The target was a calcium-binding protein from Gammaproteobacteria incertae sedis.

Target sequence: MAAKFTAKYLDKLIEAATTDAYIESEQVSGFFSLIEDNLVVPFKTRVLGQLVTVTGIDITESDQIVAICTFGKTAQAIPVLDLPMSAPFPEGAEWVAAYRRWCGS

Starting nanobody, numbered sequentially along the chain: QVQLQESGGGLVQAGGSLRLSCAASGNTSSINSVGWYRQAPGKEREFVAGILFGVINYADSVKGRFTISRDNAKNTVYLQMNSLKPEDTAVYYCAALDSARSAMYWGQGTQVTVSS

The two are predicted to dock like this:
């Protein structure tokens, strides 16, 4: 995924997403709330080279943030961290980048 | 849990060929989509070839030279690379999508080096 944002900026977003969260599941929920609120859907991306449309964001029972990707009649949940995001970025993409930095820090 | 292991990389002269393999092991029954990515030093990882629910795609830079294929009986994905160029030099990564678990798995990579 191409980096668009500075580490300093992303660290501020991480702090905002994890404020008052004491355990990992609460911290993931904080990221999910900010991604859900700010990432504008629909937007297009590519998965294994195929053009798909992201139509929504969800969280699984195992605390995995997933994107709902559609093409034709197929809909598939894919972990948001495995979703390639490149320019032009959808509005709110900074929160996915912050989540990625937090997971990989 | 699925593990992916790439093999077949190495050093080859420009114009040559290599065949990469990616063996999947573990709980593979719901893997329905596979692909190859590559990363050259100092560059971001880029898509090479993929099969998403049976639909095959190639990056423009490799069309006509590379062929992706899959042997479901062996749980193995192949990348046949012909007419290799120095710009194909990279670490090649295998990827697999497990649709039932909504999970993507990645191999550790195999080095391909194309000398002029």
């Amino acid at each position: 995924m191409a980096a668009k944002f500075t580490a300093k900026y992303l660290d501020k977003l991480i702090e905002a997403a994890t404020t008052d969260a004491y355990i990992e599941s609460e911290q993931v929920s904080g990221f999910f709330s900010l991604i859900e609120d700010n990432l504008v859907v629909p937007f297009k991306t590519r998965v294994l080279g195929q053009l798909v449309t992201v139509t929504g964001i969800d969280i699984t029972e195992s605390d995995q943030i997933v994107a709902i990707c559609t093409f034709g009649k197929t809909a598939q949940a894919i972990p948001v961290l495995d979703l390639p995001m490149s320019a032009p970025f959808p509005e709110g993409a900074e929160w996915v980048a912050a989540y990625r930095r937090w997971c990989g820090s | 849990q699925v593990q992916l292991q790439e093999s077949g990389g190495g050093l080859v002269q420009a114009g040559g060929s290599l065949r990469l393999s990616c063996a999947a092991s573990g709980n593979t029954s719901s893997i329905n989509s596979v692909g190859w990515y590559r990363q050259a030093p100092g560059k971001e990882r880029e898509f090479v070839a993929g099969i998403l629910f049976g639909v095959i795609n190639y990056a423009d830079s490799v069309k006509g030279r590379f062929t992706i294929s899959r042997d479901n009986a062996k749980n193995t994905v192949y990348l046949q690379m012909n007419s290799l160029k120095p710009e194909d030099t990279a670490v090649y990564y295998c990827a697999a999508l497990d649709s039932a678990r909504s999970a993507m798995y990645w191999g550790q990579g195999t080095q391909v080096t194309v000398s002029s």

All structures and binding outcomes here came from computed predictions rather than measurements.

The first variant made the swap S33Y in the binder's CDR1, where Ser33 only grazed target Leu48. It was predicted to be detrimental to binding. Tyr33 reached target Gln76, but binder Leu52 lost target Phe71 as nearby contacts shifted, so the larger ring may have disturbed CDR2.

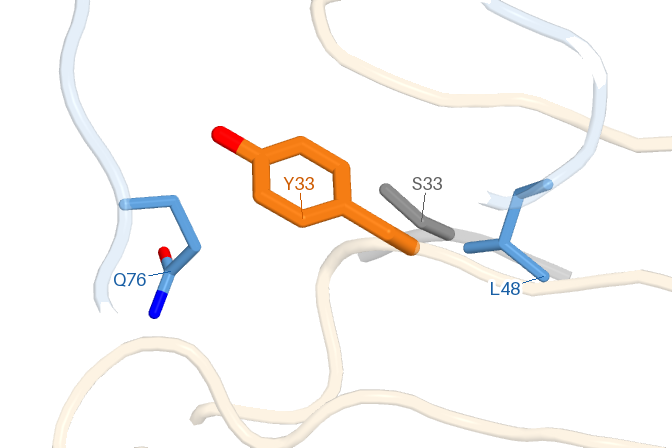
S33Y near target Leu48 and Gln76, with the old side chain gray, the new one orange and target residues blue. Dashes in these pictures mark polar contacts in a single prediction; the text goes by what most predictions agree on, which may be fewer bonds.

Next came G35S in CDR1 and L97F in CDR3. Gly35 lay at the edge of target Leu48, while Leu97 rested against target Gln76 and Ile78. Predicted binding worsened sharply. No reliable complex emerged, and either enlargement could have crowded the interface.

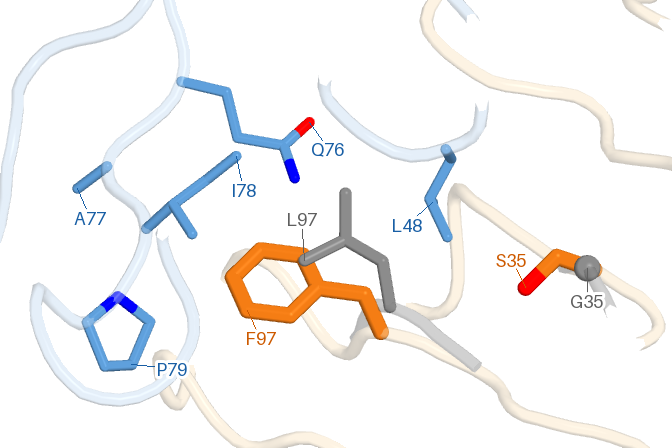
G35S and L97F with target Leu48, Gln76 and Ile78.

G50L and N57M both altered CDR2. Gly50 had minimal contact with target Leu48, and Asn57 touched target Gly49 and hydrogen-bonded to Gln50. Judged against the current lead, still the starting nanobody, the pair diminished predicted binding. The binder docked differently, with Leu50 against target Leu48 and Gln50, and Met57 against Phe71. The original arrangement perhaps could not hold the added bulk.

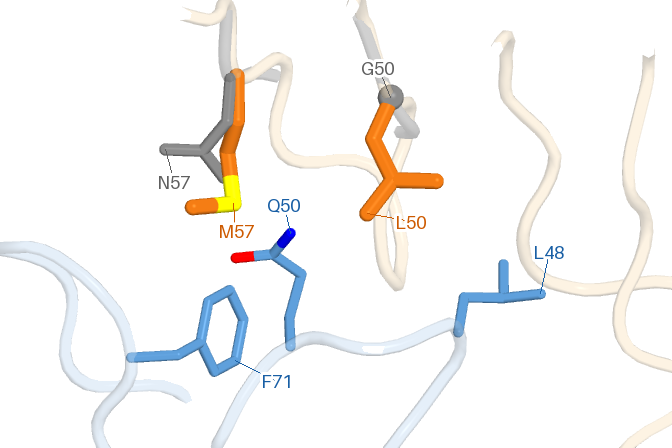
G50L and N57M with target Leu48, Gln50 and Phe71, the old binder laid onto the new pose.

L52S and N57S replaced Leu52, which nestled among target Val47, Leu48, Gln50 and Phe71, and Asn57, the partner of target Gly49 and Gln50. The predicted effect was strongly detrimental. Ser52 hydrogen-bonded to the target's Leu48 backbone but gave up Val47 and Phe71, and Ser57 lost the bond to Gln50. A new polar contact probably could not repay the lost hydrophobic packing.

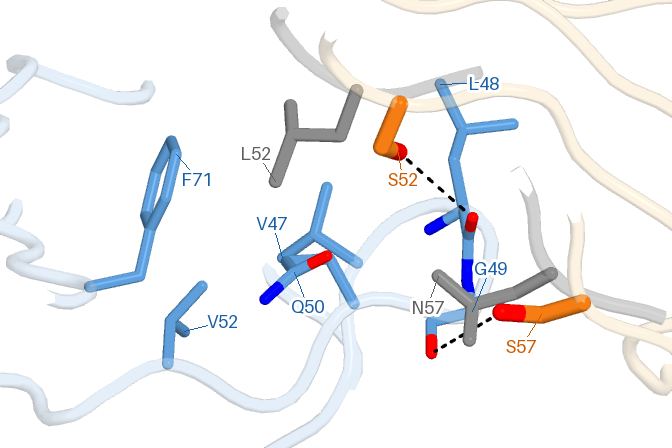
L52S and N57S with target Val47, Leu48, Gly49, Gln50 and Phe71.

G50L was then paired with L52Y, changing the glycine beside target Leu48 and the leucine spanning target Val47, Leu48, Gln50 and Phe71. The pair was predicted to harm binding severely. The complex could not be modelled with confidence, so the two swaps' roles remained unclear.

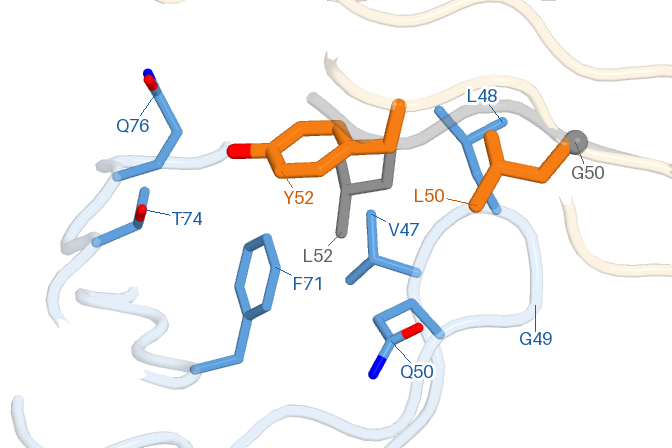
G50L and L52Y near target Val47, Leu48, Gln50 and Phe71, laid onto the earlier design's pose.

G50S alone added a small side chain where Gly50 skimmed target Leu48. Modelled binding fell steeply, with no dependable pose. Since every replacement of Gly50 accompanied a loss, this position likely needed glycine's small size or backbone freedom.

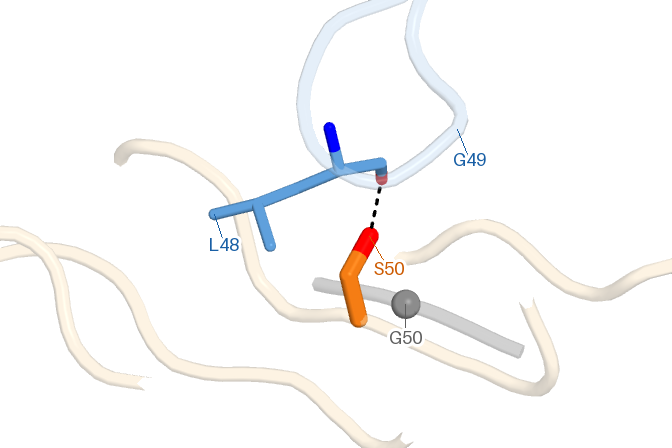
G50S beside target Leu48 and Gly49.

L97V shortened the CDR3 leucine that touched target Gln76 and Ile78. Against the current lead, it made no real change to predicted binding. Val97 kept only Gln76. Binder Ser99 lost its backbone hydrogen bond to that residue while binder Asn32 gained a bond to it, possibly in compensation.

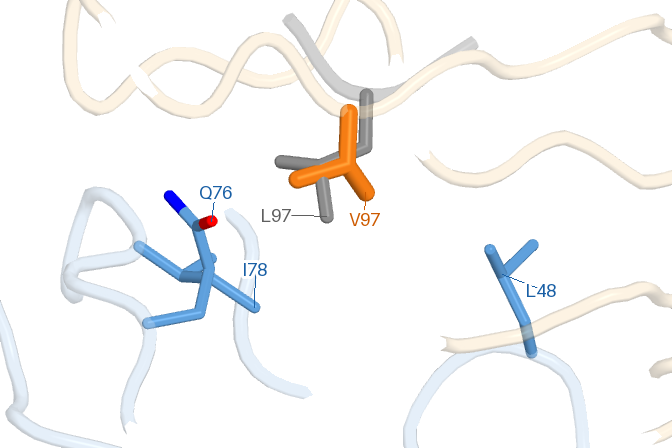
L97V with target Leu48, Gln76 and Ile78.

V34Y and L52F introduced aromatic rings at Val34, which hardly met target Leu48, and Leu52, which contacted target Val47, Leu48, Gln50 and Phe71. The predicted effect was favorable, and this variant became the current lead. Tyr34 stayed peripheral, while Phe52 kept the leucine's partners and added target Val52. The ring may have covered this greasy patch more fully, though neither swap was tested alone.

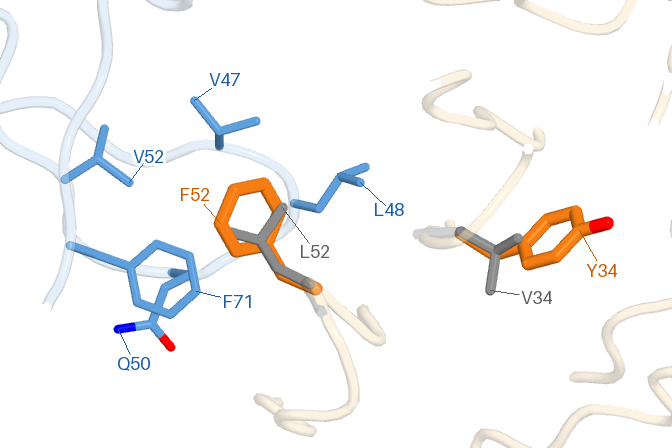
V34Y and L52F with target Val47, Leu48, Gln50, Val52 and Phe71.

N57K replaced the asparagine that lay against target Gly49 and hydrogen-bonded to Gln50. It was predicted to be neutral for binding and was not kept. Lys57 retained Gly49 but lost the bond, suggesting that the bond contributed little.

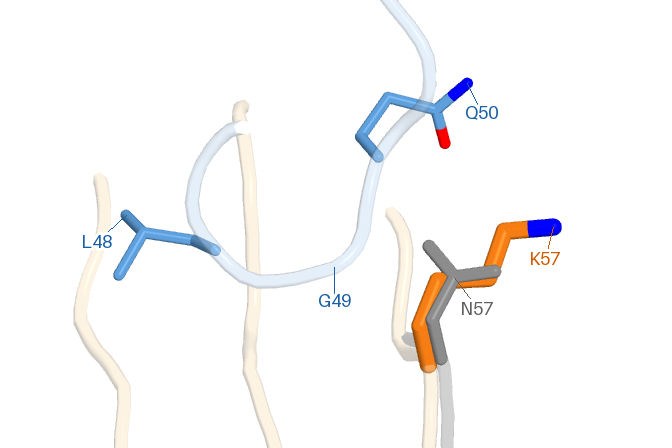
N57K with target Leu48, Gly49 and Gln50.

A95R lengthened a CDR3 residue that had only brushed target Leu48. Computed binding improved, and the swap joined the current lead. Arg95 lay along Leu48 and formed a salt bridge with target Asp82. That charge pairing apparently outweighed two lost framework hydrogen bonds, from binder Tyr37 to the Leu48 backbone and from binder Trp106 to Asp82.

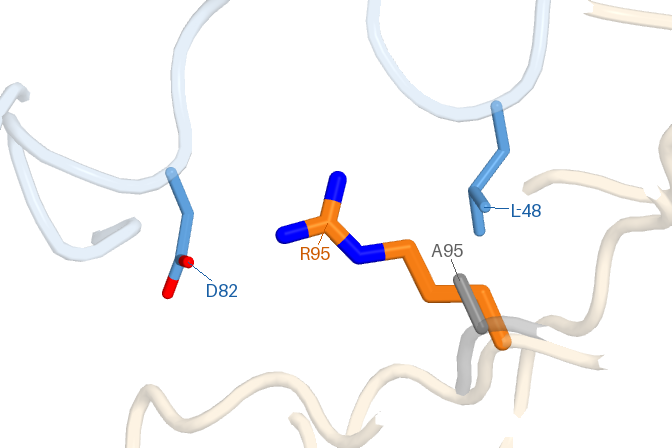
A95R with target Leu48 and Asp82.

A103L and M104V changed adjacent CDR3 residues. Ala103 scarcely reached target Pro79, whereas Met104 contacted target Val47, Leu48, Ile78 and Asp82. Relative to the current lead, predicted binding was greatly diminished, and no credible pose was found. Valine may have lacked methionine's flexible reach, or Leu103 may have crowded the loop.

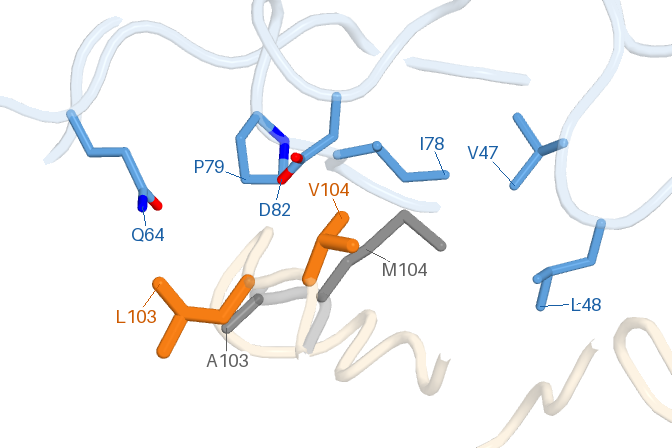
A103L and M104V near target Val47, Leu48, Ile78, Pro79 and Asp82, laid onto the earlier design's pose.

F52Y and F53M altered both CDR2 rings. Phe52 covered target Val47, Leu48, Gln50, Val52 and Phe71, and Phe53 met target Phe71, Thr74 and Gln76. The predicted effect was heavily detrimental. Tyr52 kept its partners and hydrogen-bonded to Gln76, but Met53 lost Phe71, and binder Leu97 and Ser99 both lost Gln76. The new hydroxyl may have drawn that glutamine away from CDR3.

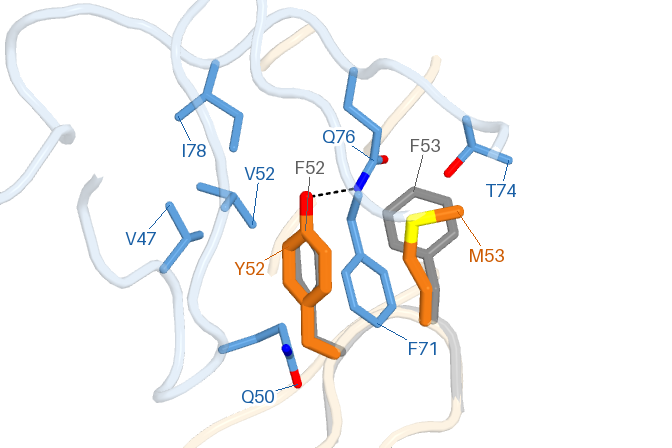
F52Y and F53M with target Val47, Gln50, Val52, Phe71, Thr74 and Gln76.

Y34W and L97A enlarged the residue on the fringe of target Leu48 and trimmed the one against target Gln76 and Ile78. Together they were predicted to weaken binding markedly. Trp34 added no packing, Ala97 lost both partners, and binder Ser99 and Ser102 lost their hydrogen bonds to the target. Alanine was plausibly too small to brace CDR3, although Trp34 could have contributed.

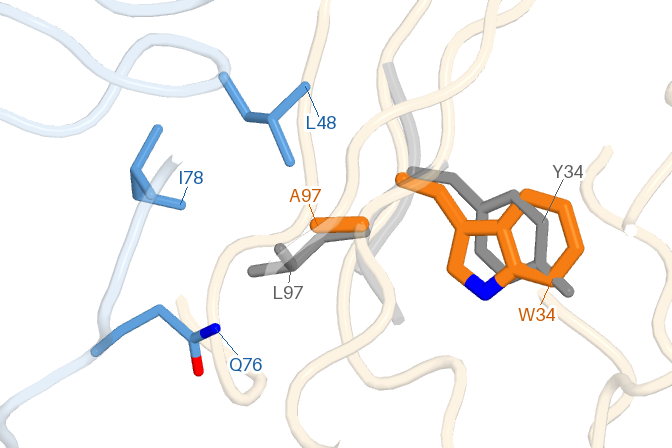
Y34W and L97A with target Leu48, Gln76 and Ile78.

G35P and R95K replaced Gly35, marginal to target Leu48, and Arg95, which touched Leu48 and paired with target Asp82. Predicted binding worsened drastically, leaving no trustworthy pose. Lysine preserved the charge, and even alanine had allowed a pose here, so suspicion fell on proline distorting the binder's strand.

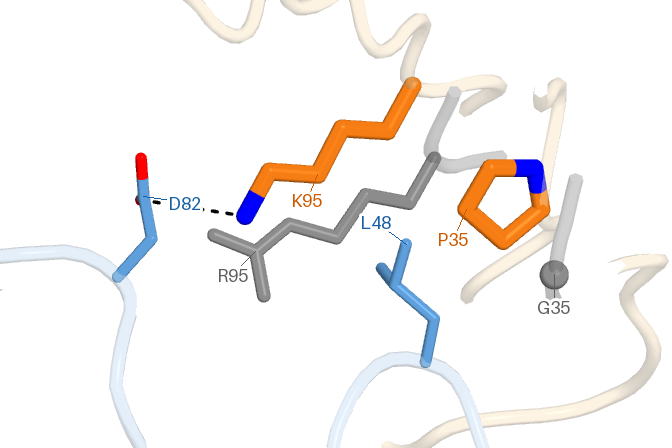
G35P and R95K with target Leu48 and Asp82.

F52L restored leucine on the target patch from Val47 to Val52 and Phe71, while S102D replaced a CDR3 serine that touched target Ala77 and bonded to its backbone. Compared with the current lead, predicted binding was about the same, and neither swap was kept. Leu52 lost target Val52, and Asp102 bonded to target Gln76 instead. Either the changes offset each other or the ring at 52 mattered only modestly.

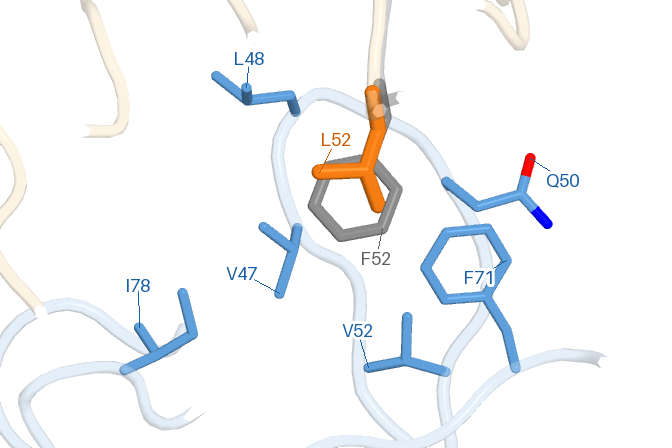
F52L with target Val47, Leu48, Gln50, Val52 and Phe71.

F52W and N57L changed the ring on that same patch and the asparagine contacting target Gly49 and Gln50. The effect on modelled binding was very unfavorable, and the binder could not be placed reliably. Position 57 had tolerated lysine, so an oversized Trp52 seemed the likelier cause.

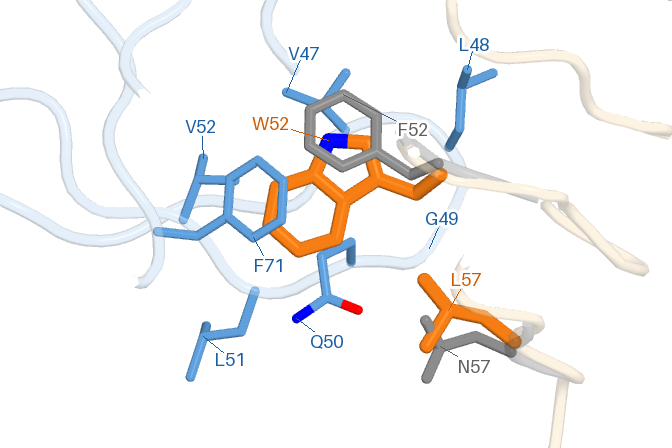
F52W and N57L near target Val47, Leu48, Gly49, Gln50, Val52 and Phe71, laid onto the earlier design's pose.

S99A and S102P removed two CDR3 hydroxyls. Ser99 bonded through its backbone to target Gln76, and Ser102 touched target Ala77 and bonded to its backbone. The pair was predicted to benefit binding and entered the current lead. Ala99 kept its bond, which needed no side chain. Pro102 lay against target Val66, Ala77 and Pro79 and made a backbone hydrogen bond to Gln64. Broader packing and a stiffer loop were plausible reasons, though the swaps were not separated.

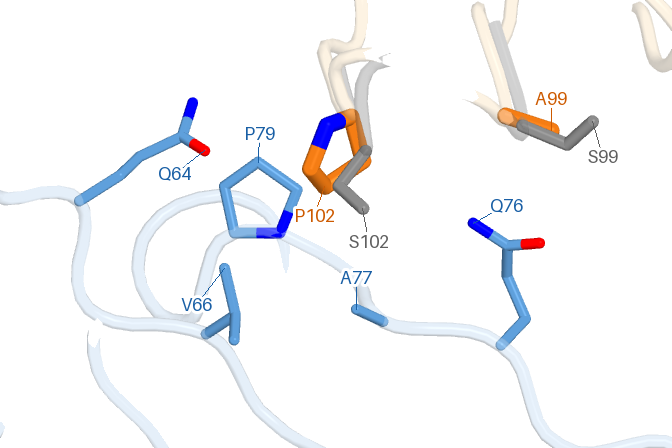
S99A and S102P with target Gln64, Val66, Gln76, Ala77 and Pro79.

L97I reshaped the leucine that now contacted just target Ile78. Computed binding worsened. Ile97 kept Ile78 and reached target Leu48, but binder Met104 lost Leu48 and Ala99 lost its bond to target Gln76. Valine, also branched near the backbone, had been tolerated earlier, so the cause may have been isoleucine's particular fit in the revised loop.

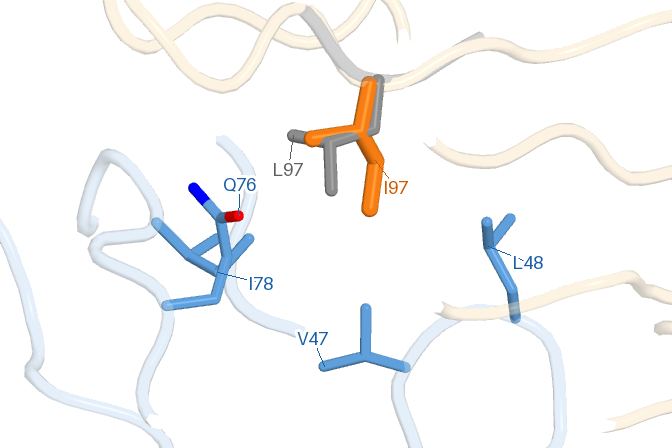
L97I with target Val47, Leu48, Gln76 and Ile78.

Y34M and F53M replaced Tyr34, still remote from all but the edge of target Leu48, and Phe53, against target Phe71, Thr74 and Gln76. Judged against the current lead, they left predicted binding essentially unchanged and were not adopted. Met34 stayed peripheral and Met53 kept the ring's partners. This tolerance pointed toward Tyr52 as the problem when F52Y and F53M were combined.

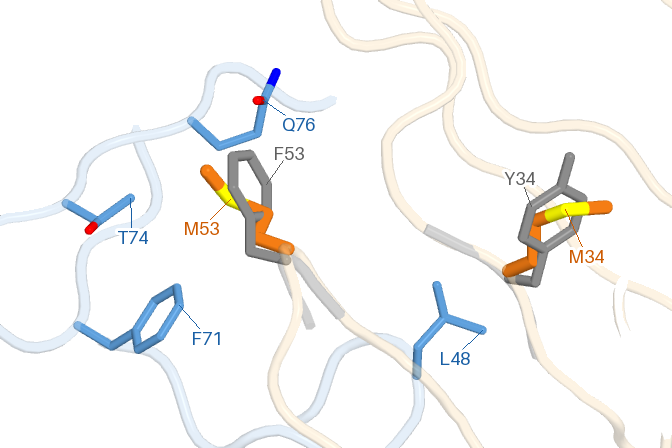
Y34M and F53M with target Leu48, Phe71, Thr74 and Gln76.

The best design carried V34Y, L52F, A95R, S99A and S102P. It had a confidently modelled interface and was predicted to bind far better than the starting nanobody.

Final sequence: QVQLQESGGGLVQAGGSLRLSCAASGNTSSINSYGWYRQAPGKEREFVAGIFFGVINYADSVKGRFTISRDNAKNTVYLQMNSLKPEDTAVYYCRALDAARPAMYWGQGTQVTVSS

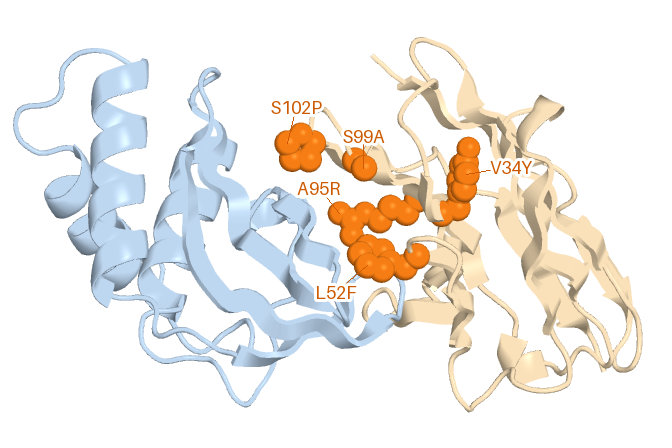
The final complex, with the target pale blue, the binder pale orange and side chains that differ from the start as orange spheres.

For this target, the predictions favored hydrophobic cover around its Leu48 loop, supplied by binder Tyr37, Phe47, Met104 and a phenylalanine or leucine at 52. Phenylalanine or methionine at binder position 53 suited target Phe71, Thr74 and Gln76. In CDR3, they favored Arg95 opposite target Asp82, Leu97 against Ile78, a backbone bond from position 99 to Gln76, and Pro102 against Val66, Ala77 and Pro79. Binder positions 34 and 57 allowed some variety.

The predictions argued against replacing binder Gly50, or placing tyrosine at 33 or isoleucine at 97. With less certainty, because the swaps came in pairs, they also disfavored replacing Gly35, putting serine, tyrosine or tryptophan at 52, using alanine or phenylalanine at 97, and combining A103L with M104V.